# Sequence changes in a minibinder against the mRNA interferase YafQ

The target is the bacterial mRNA interferase YafQ.

Target sequence: MLKPIYTRQFAKDLKKMQKPGKSPKKIKNIMDDLVNEIPLDVKHRDHKLIGYYKGRRECHVEADWLLIYKATEKEIIFERTGTHSDLFD

Starting binder sequence: NDPEANLTDRDLILLVKVIMRMVDILEENPKISRKDFKAKVAEITRGHSKALQRSAMSESDWIYDAVKAME

Modelled complex:
Amino acid sequence: MLKPIYTRQFAKDLKKMQKPGKSPKKIKNIMDDLVNEIPLDVKHRDHKLIGYYKGRRECHVEADWLLIYKATEKEIIFERTGTHSDLFD
Amino acid sequence: NDPEANLTDRDLILLVKVIMRMVDILEENPKISRKDFKAKVAEITRGHSKALQRSAMSESDWIYDAVKAME
């Protein structure tokens, strides 16, 4: 079980995702699995990032709702969440 | 920019934890009314800054609606 760490930018990102149809239950379920080191369902397309986010991983809460995180042996840092445009534009 | 309207970095991080707890409350109590849910949110934020309490209460309405819309 990893220790979850939330960045201040993640908190701001999460607040910005307050939109119809964007239930925090969906992202919480994924975050709980990651904290407990449970493999994500293939549909979440968990993978390593390159470029600016090198060293981090990305998964899909939904088609255009992304979660960017970094896991170590003991900790998981939830760094960003949001649409592809919000995170990469 | 209104610095009194802004949460501190610590409060922002605590707000994430409070939001996750709100989702837990709704899952544990699927028939909870909005009024009773907001009372529980007030309870779990008691003792924290006024800015955090206000932000959590504001988030509670959106979270309640978002979770209930999925049912």
């Amino acid at each position: 079980m990893l220790k979850p760490i939330y960045t201040r930018q993640f908190a701001k990102d999460l607040k910005k995702m307050q939109k119809p149809g964007k239930s925090p239950k969906k992202i919480k379920n994924i975050m709980d699995d990651l904290v407990n080191e449970i493999p994500l369902d293939v549909k979440h397309r968990d993978h390593k990032l390159i470029g600016y986010y090198k060293g981090r991983r990305e998964c899909h809460v939904e088609a255009d709702w992304l979660l960017i995180y970094k896991a170590t042996e003991k900790e998981i840092i939830f760094e960003r969440t949001g649409t592809h445009s919000d995170l990469f534009d | 920019n209104d610095p009194e309207a802004n949460l501190t970095d610590r409060d922002l991080i605590l707000l994430v934890k409070v939001i996750m707890r709100m989702v837990d409350i709704l899952e544990e109590n699927p028939k909870i009314s909005r009024k009773d849910f907001k009372a529980k949110v007030a309870e779990i934020t008691r003792g924290h800054s006024k800015a955090l309490q206000r932000s959590a209460m504001s988030e509670s309405d959106w979270i309640y609606d978002a979770v209930k819309a999925m049912e």

All structures and binding effects described here are model predictions, and none is an experimental finding.

Trial 1. Following V16Y + M70E, the binder's predicted affinity falls sharply relative to the starting design, which remains the baseline. In that design, Val16 on helix 1 sits against the target's Tyr6, Phe10 and Ala11, while Met70 on helix 3 rests on the target's Ser23 and Lys26. The variant cannot be placed reliably on the target, so there are no new contacts to inspect. Tyrosine may be too large for the valine's space, and glutamate may be a poor substitute for a nonpolar methionine, but the two effects cannot be separated.

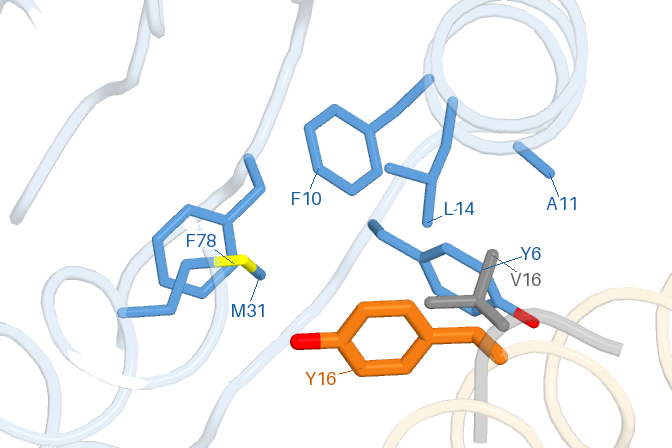
V16Y, with the old side chain in gray, the new one in orange, and target residues including Tyr6, Phe10 and Ala11 in blue. Throughout, dashed lines are the polar contacts of just the one model drawn; a bond that most other predictions lack is treated as absent in the text.

Trial 2. The A66E variant is predicted to form a tighter complex with the target than the baseline does. Ala66, on the binder's helix 3, only grazes the target's Ser23 and Pro24. The longer glutamate lies against Pro20 and Ser23 of the same target loop and hydrogen-bonds to the backbone of Gly21. A negative charge probably suits this loop, which also carries Lys19 and Lys22. Elsewhere, the binder's Glu4 gains a salt bridge to target Lys15. A66E is carried forward.

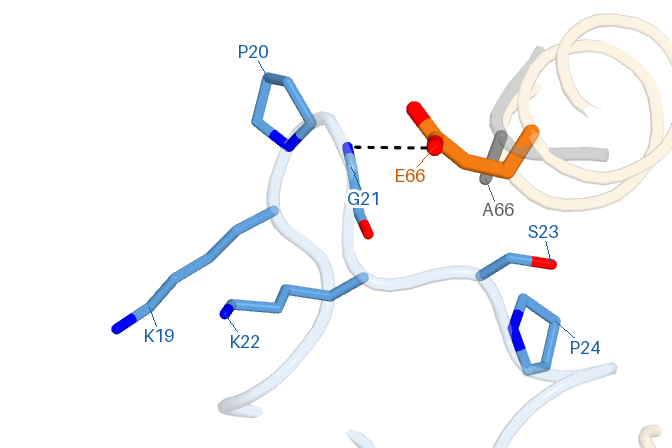
A66E beside the target loop from Lys19 to Pro24.

Trial 3. With V16I, the binder is expected to hold the target more loosely than the baseline. The binder's Val16 here touches the target's Tyr6, Phe10, Ala11 and Leu14, whereas isoleucine keeps the first three and loses Leu14. Both side chains are hydrophobic and branched at the beta carbon, and they differ by a single methylene group. This suggests a closely fitted site, where extra volume disturbs the seating of the helix. Valine stays.

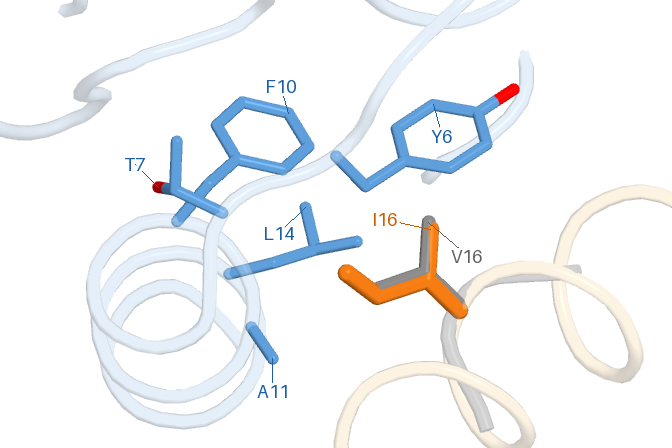
V16I with target residues Tyr6, Thr7, Phe10, Ala11 and Leu14.

Trial 4. E66N makes the binder bind worse than the baseline in the prediction. Asparagine preserves the hydrogen bond to the backbone of target Gly21 but gives up the glutamate's contacts with Pro20 and Ser23. Nearby, the binder's Trp62 shifts from target Pro24 to Pro20, and the binder's Val67 meets Pro24. The hydrogen bond alone therefore seems insufficient, and the length or charge of glutamate probably matters as well. Glu66 is kept.

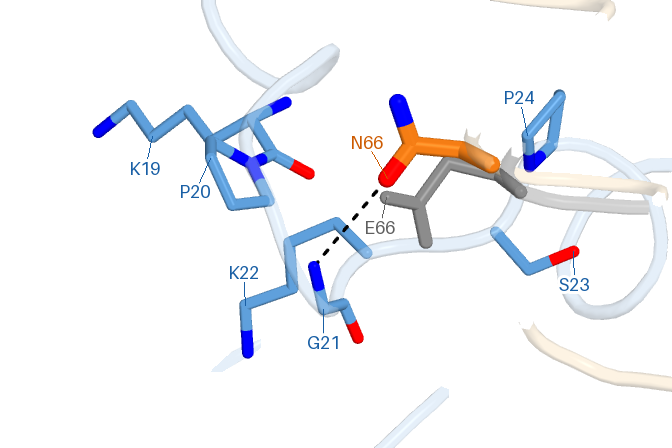
E66N with target residues Pro20, Gly21, Ser23 and their loop neighbors.

Trial 5. Computed affinity after E4N stays at about the baseline level. Glu4, in a binder loop near the N-terminus, lies against target Lys15 and forms a salt bridge with it, while the shorter, neutral asparagine hardly reaches that lysine. A charge pair on a loop may be worth little because water solvates the separated partners well. The mutation is not adopted.

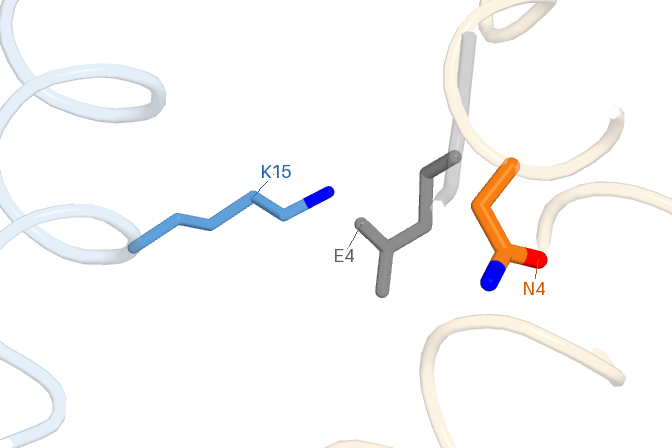
E4N near the target's Lys15.

Trial 6. The modelled complex between the target and the D9W variant is far weaker than that of the baseline. Asp9, on the binder's helix 1, contacts target Arg8 and pairs with its charge. With tryptophan there, no dependable binding arrangement emerges. The mutation both removes a charge and adds a large, rigid ring, and this trial alone cannot say which matters more. Asp9 is retained.

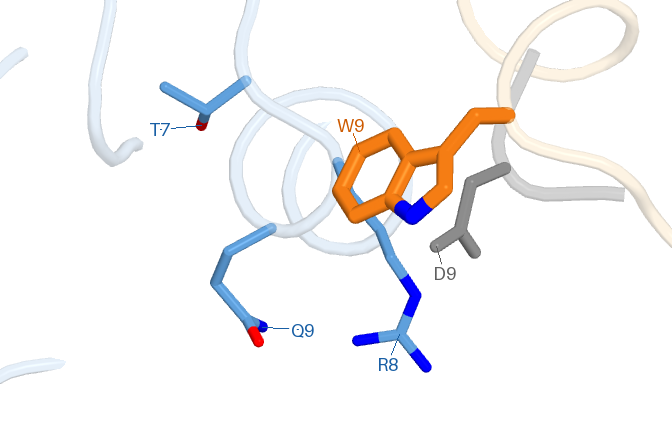
D9W, laid onto the earlier design's pose, with target residues Thr7, Arg8 and Gln9.

Trial 7. As for L15W, the binder is predicted to grip the target more tightly than the baseline. Leu15, on the binder's helix 1, touches only target Lys15, while tryptophan covers both Leu14 and Lys15 on the target's helix. The broad indole ring plausibly buries more nonpolar surface, including the hydrocarbon stem of the lysine. Farther away, binder Glu27 gains a salt bridge to target Lys28, and binder Val67 meets target Lys25. L15W joins A66E in the baseline.

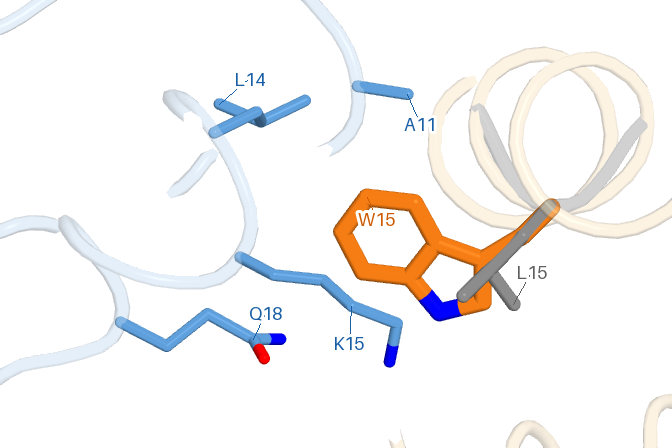
L15W with target residues Ala11, Leu14, Lys15 and Gln18.

Trial 8. E59S improves predicted binding over the baseline. Glu59, on the binder's helix 3, forms a salt bridge with target Lys15 and a hydrogen bond with target Gln18, and serine keeps only the hydrogen bond. Around it, binder Ile19 now reaches target Leu14, binder Trp62 hydrogen-bonds to the backbone of target Lys22, and binder Glu66 also touches that lysine. The salt bridge from binder Glu27 to target Lys28 is lost. A reasonable inference is that the smaller side chain lets its neighbors settle against the target, which outweighs the lost charge pairs. E59S is carried forward.

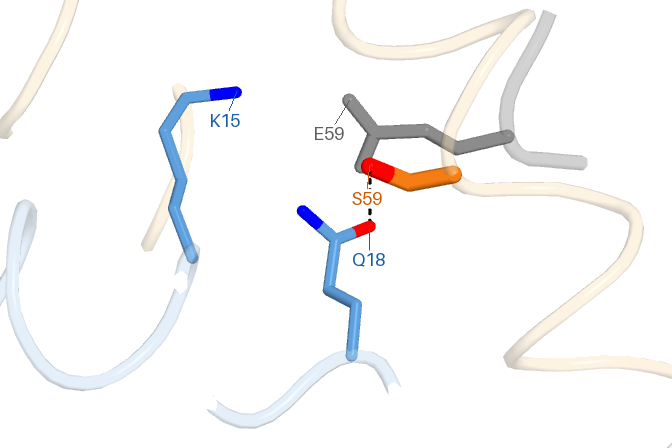
E59S with the target's Lys15 and Gln18.

Trial 9. Following V16I + E66H, predicted affinity drops far below the baseline. The binder's Ile16 touches the same target residues as valine does in this baseline: Tyr6, Phe10 and Ala11. Its His66 keeps the hydrogen bond to the target's Gly21 backbone and lies along Gly21 through Pro24, but loses Pro20 and lacks the negative charge. Binder Met70 also parts from target Ser23. V16I was unfavorable alone in trial 3, so the larger drop hints at an added cost from histidine, although that mutation is not isolated here. Neither is kept.

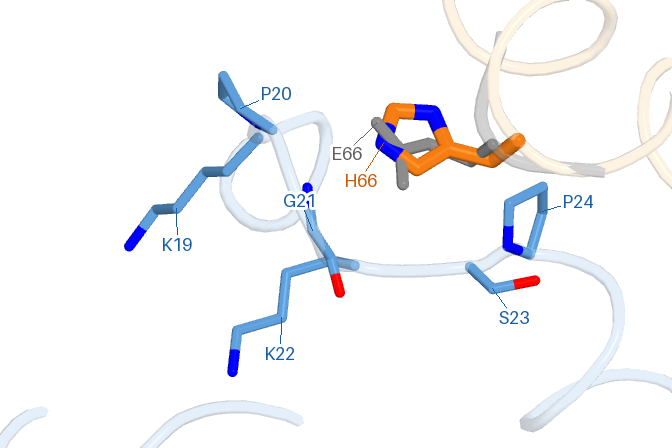
E66H alongside target residues Lys19 through Pro24.

Trial 10. The S55E variant is expected to bind about as tightly as the baseline. Ser55, on the binder's helix 3, hydrogen-bonds to target Lys15, and glutamate turns this into a salt bridge, while binder Glu27 loses its close packing against target Lys25. As in trial 5, a charge pair with Lys15 seems to be worth little by itself. Serine stays.

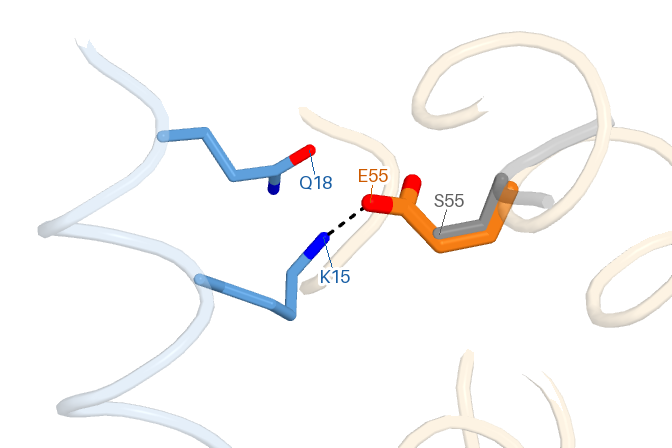
S55E near target residues Lys15 and Gln18.

Trial 11. With E27D, the modelled binder holds the target much as the baseline does. Glu27, on the binder's helix 1, both leans on target Lys25 and forms a salt bridge with it. Aspartate, one methylene shorter, keeps the salt bridge without the packing. That packing appears dispensable, but since both residues are acidic, the need for the charge goes untested. The baseline is unchanged.

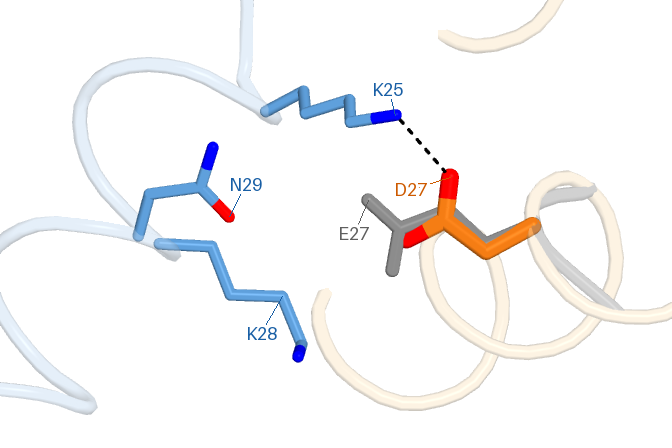
E27D with target residues Lys25, Lys28 and Asn29.

Trial 12. D24E makes no appreciable difference to computed binding relative to the baseline. Asp24, on the binder's helix 1, forms a salt bridge with target Lys28. The longer glutamate rests against that lysine instead, and the binder's Glu27 takes over the charge pairing. Binder Leu12 also loses touch with target Arg8. The two acidic positions, about a helical turn apart, may be able to cover for each other. Asp24 remains.

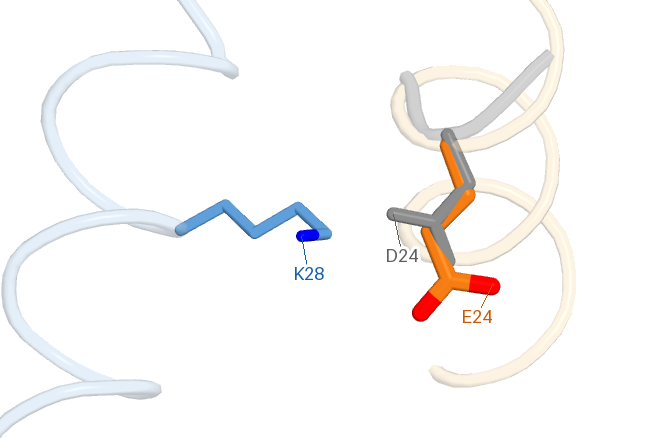
D24E beside the target's Lys28.

Trial 13. Predicted affinity following L7Y is maintained near the baseline level. Leu7, in a binder loop, only brushes target Lys15, whereas tyrosine makes fuller contact with it. Binder Trp62 also gains a hydrogen bond to the backbone of target Lys19. The contacts do not explain why these additions bring no benefit, and the mutation is not carried forward.

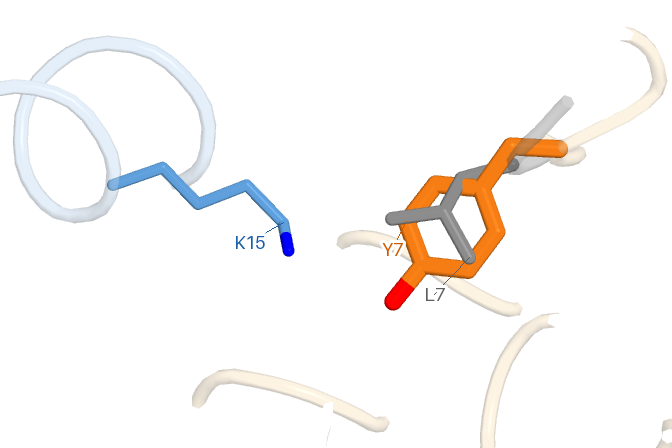
L7Y next to the target's Lys15.

Trial 14. The E66V variant forms a weaker predicted complex than the baseline. The binder's Glu66 runs along the target loop from Pro20 to Pro24 and hydrogen-bonds to the Gly21 backbone. Valine touches only Pro20, Lys22 and Ser23, and its side chain cannot hydrogen-bond. Binder Ile19 loses target Leu14, and binder Met70 loses target Ser23 and Lys25. New links from binder Glu4 to target Lys15 and from binder Trp62 to the backbone of target Lys19 do not appear to compensate. Alongside alanine, asparagine and histidine, this suggests that the position favors reach combined with a charged hydrogen-bond acceptor. Glu66 stays.

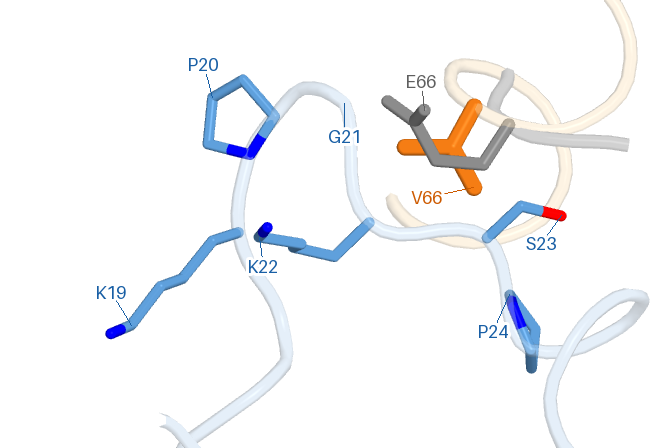
E66V with the target loop spanning Lys19 to Pro24.

Trial 15. As for W62Y, the binder is expected to bind more loosely than the baseline. Trp62, on the binder's helix 3, lies against target Gln18 and Pro24 and hydrogen-bonds to the backbone of target Lys22. Tyrosine keeps all of this and adds target Lys19, and binder Glu4 gains a salt bridge to target Lys15. The losses lie elsewhere: binder Glu66 leaves target Lys22 and Pro24, and binder Ile19 leaves target Leu14. The larger indole may therefore support the fit of other residues. Tryptophan is kept.

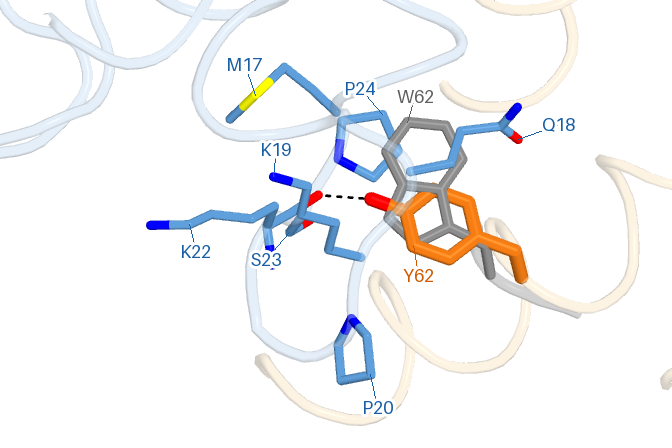
W62Y with target residues including Gln18, Lys19, Lys22 and Pro24.

Trial 16. E4D + I63V makes the binder bind better than the baseline in the prediction. Each mutation shortens a side chain by one carbon. The binder's Asp4 keeps the loop's contact with target Lys15 and adds a salt bridge that Glu4 lacks in this baseline, while Val63 on helix 3 sits on target Pro24 as isoleucine did. The binder's Leu12, Ile19 and Glu66 lose contact with the target's Arg8, Leu14 and Pro24, respectively. These changes do not clearly account for the gain, and neither mutation can be credited alone. Both are carried forward.

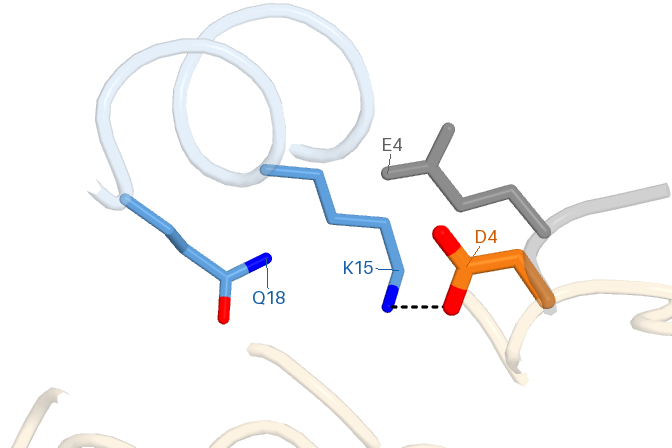
E4D with target residues Lys15 and Gln18.

Trial 17. After D9K, computed affinity is about the same as the baseline's. Lysine loses the aspartate's salt bridge to target Arg8 but still lies against that residue, and binder Leu12 regains contact with it. Since even a charge reversal is tolerated, the large loss with tryptophan in trial 6 more likely reflects its bulk or shape than the missing salt bridge. Asp9 stays.

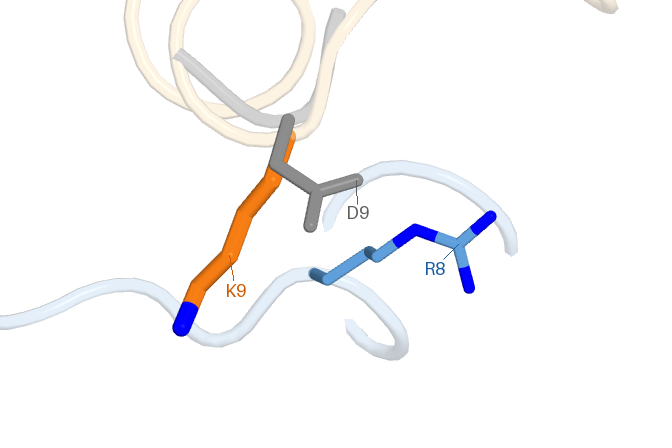
D9K beside the target's Arg8.

The best design overall is the baseline set in trial 16, which carries E4D + L15W + E59S + I63V + A66E. It is predicted to bind far better than the starting design, and its interface is modelled with confidence.

Final binder sequence: NDPDANLTDRDLILWVKVIMRMVDILEENPKISRKDFKAKVAEITRGHSKALQRSAMSSSDWVYDEVKAME

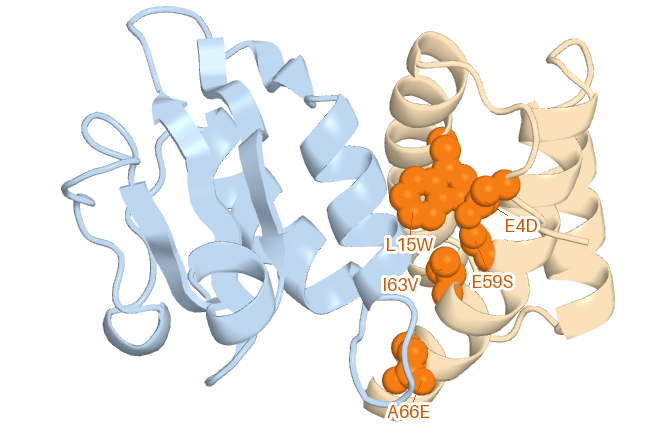
The whole final complex, with the target in pale blue, the binder in pale orange, and side chains that differ from the start as orange spheres.

Against YafQ, the predictions favor a closely fitted hydrophobic face on the binder's helix 1. Position 16 prefers a compact valine against the target's Tyr6, Phe10 and Ala11, while position 15 benefits from a broad tryptophan over the target's Leu14, Lys15 and Gln18. The binder's Leu12, Met20 and Val23 extend this face, though no trial varies them. On helix 3, the predictions favor tryptophan at 62 and glutamate at 66, which both lie against the target's Gln18 to Pro24 stretch and hydrogen-bond to its backbone, together with a small, polar serine at 59 facing target Gln18. Asp4 and Val63 are favored as a pair.

Acidic binder residues at 4, 9, 24 and 27 meet the target's Lys15, Arg8, Lys28 and Lys25, respectively, but these positions accept some substitution, and a single salt bridge is a poor guide to predicted affinity. The changes to avoid are a larger side chain at 16, a bulky aromatic at 9, a smaller ring at 62, and a shorter or uncharged replacement for the glutamate at 66.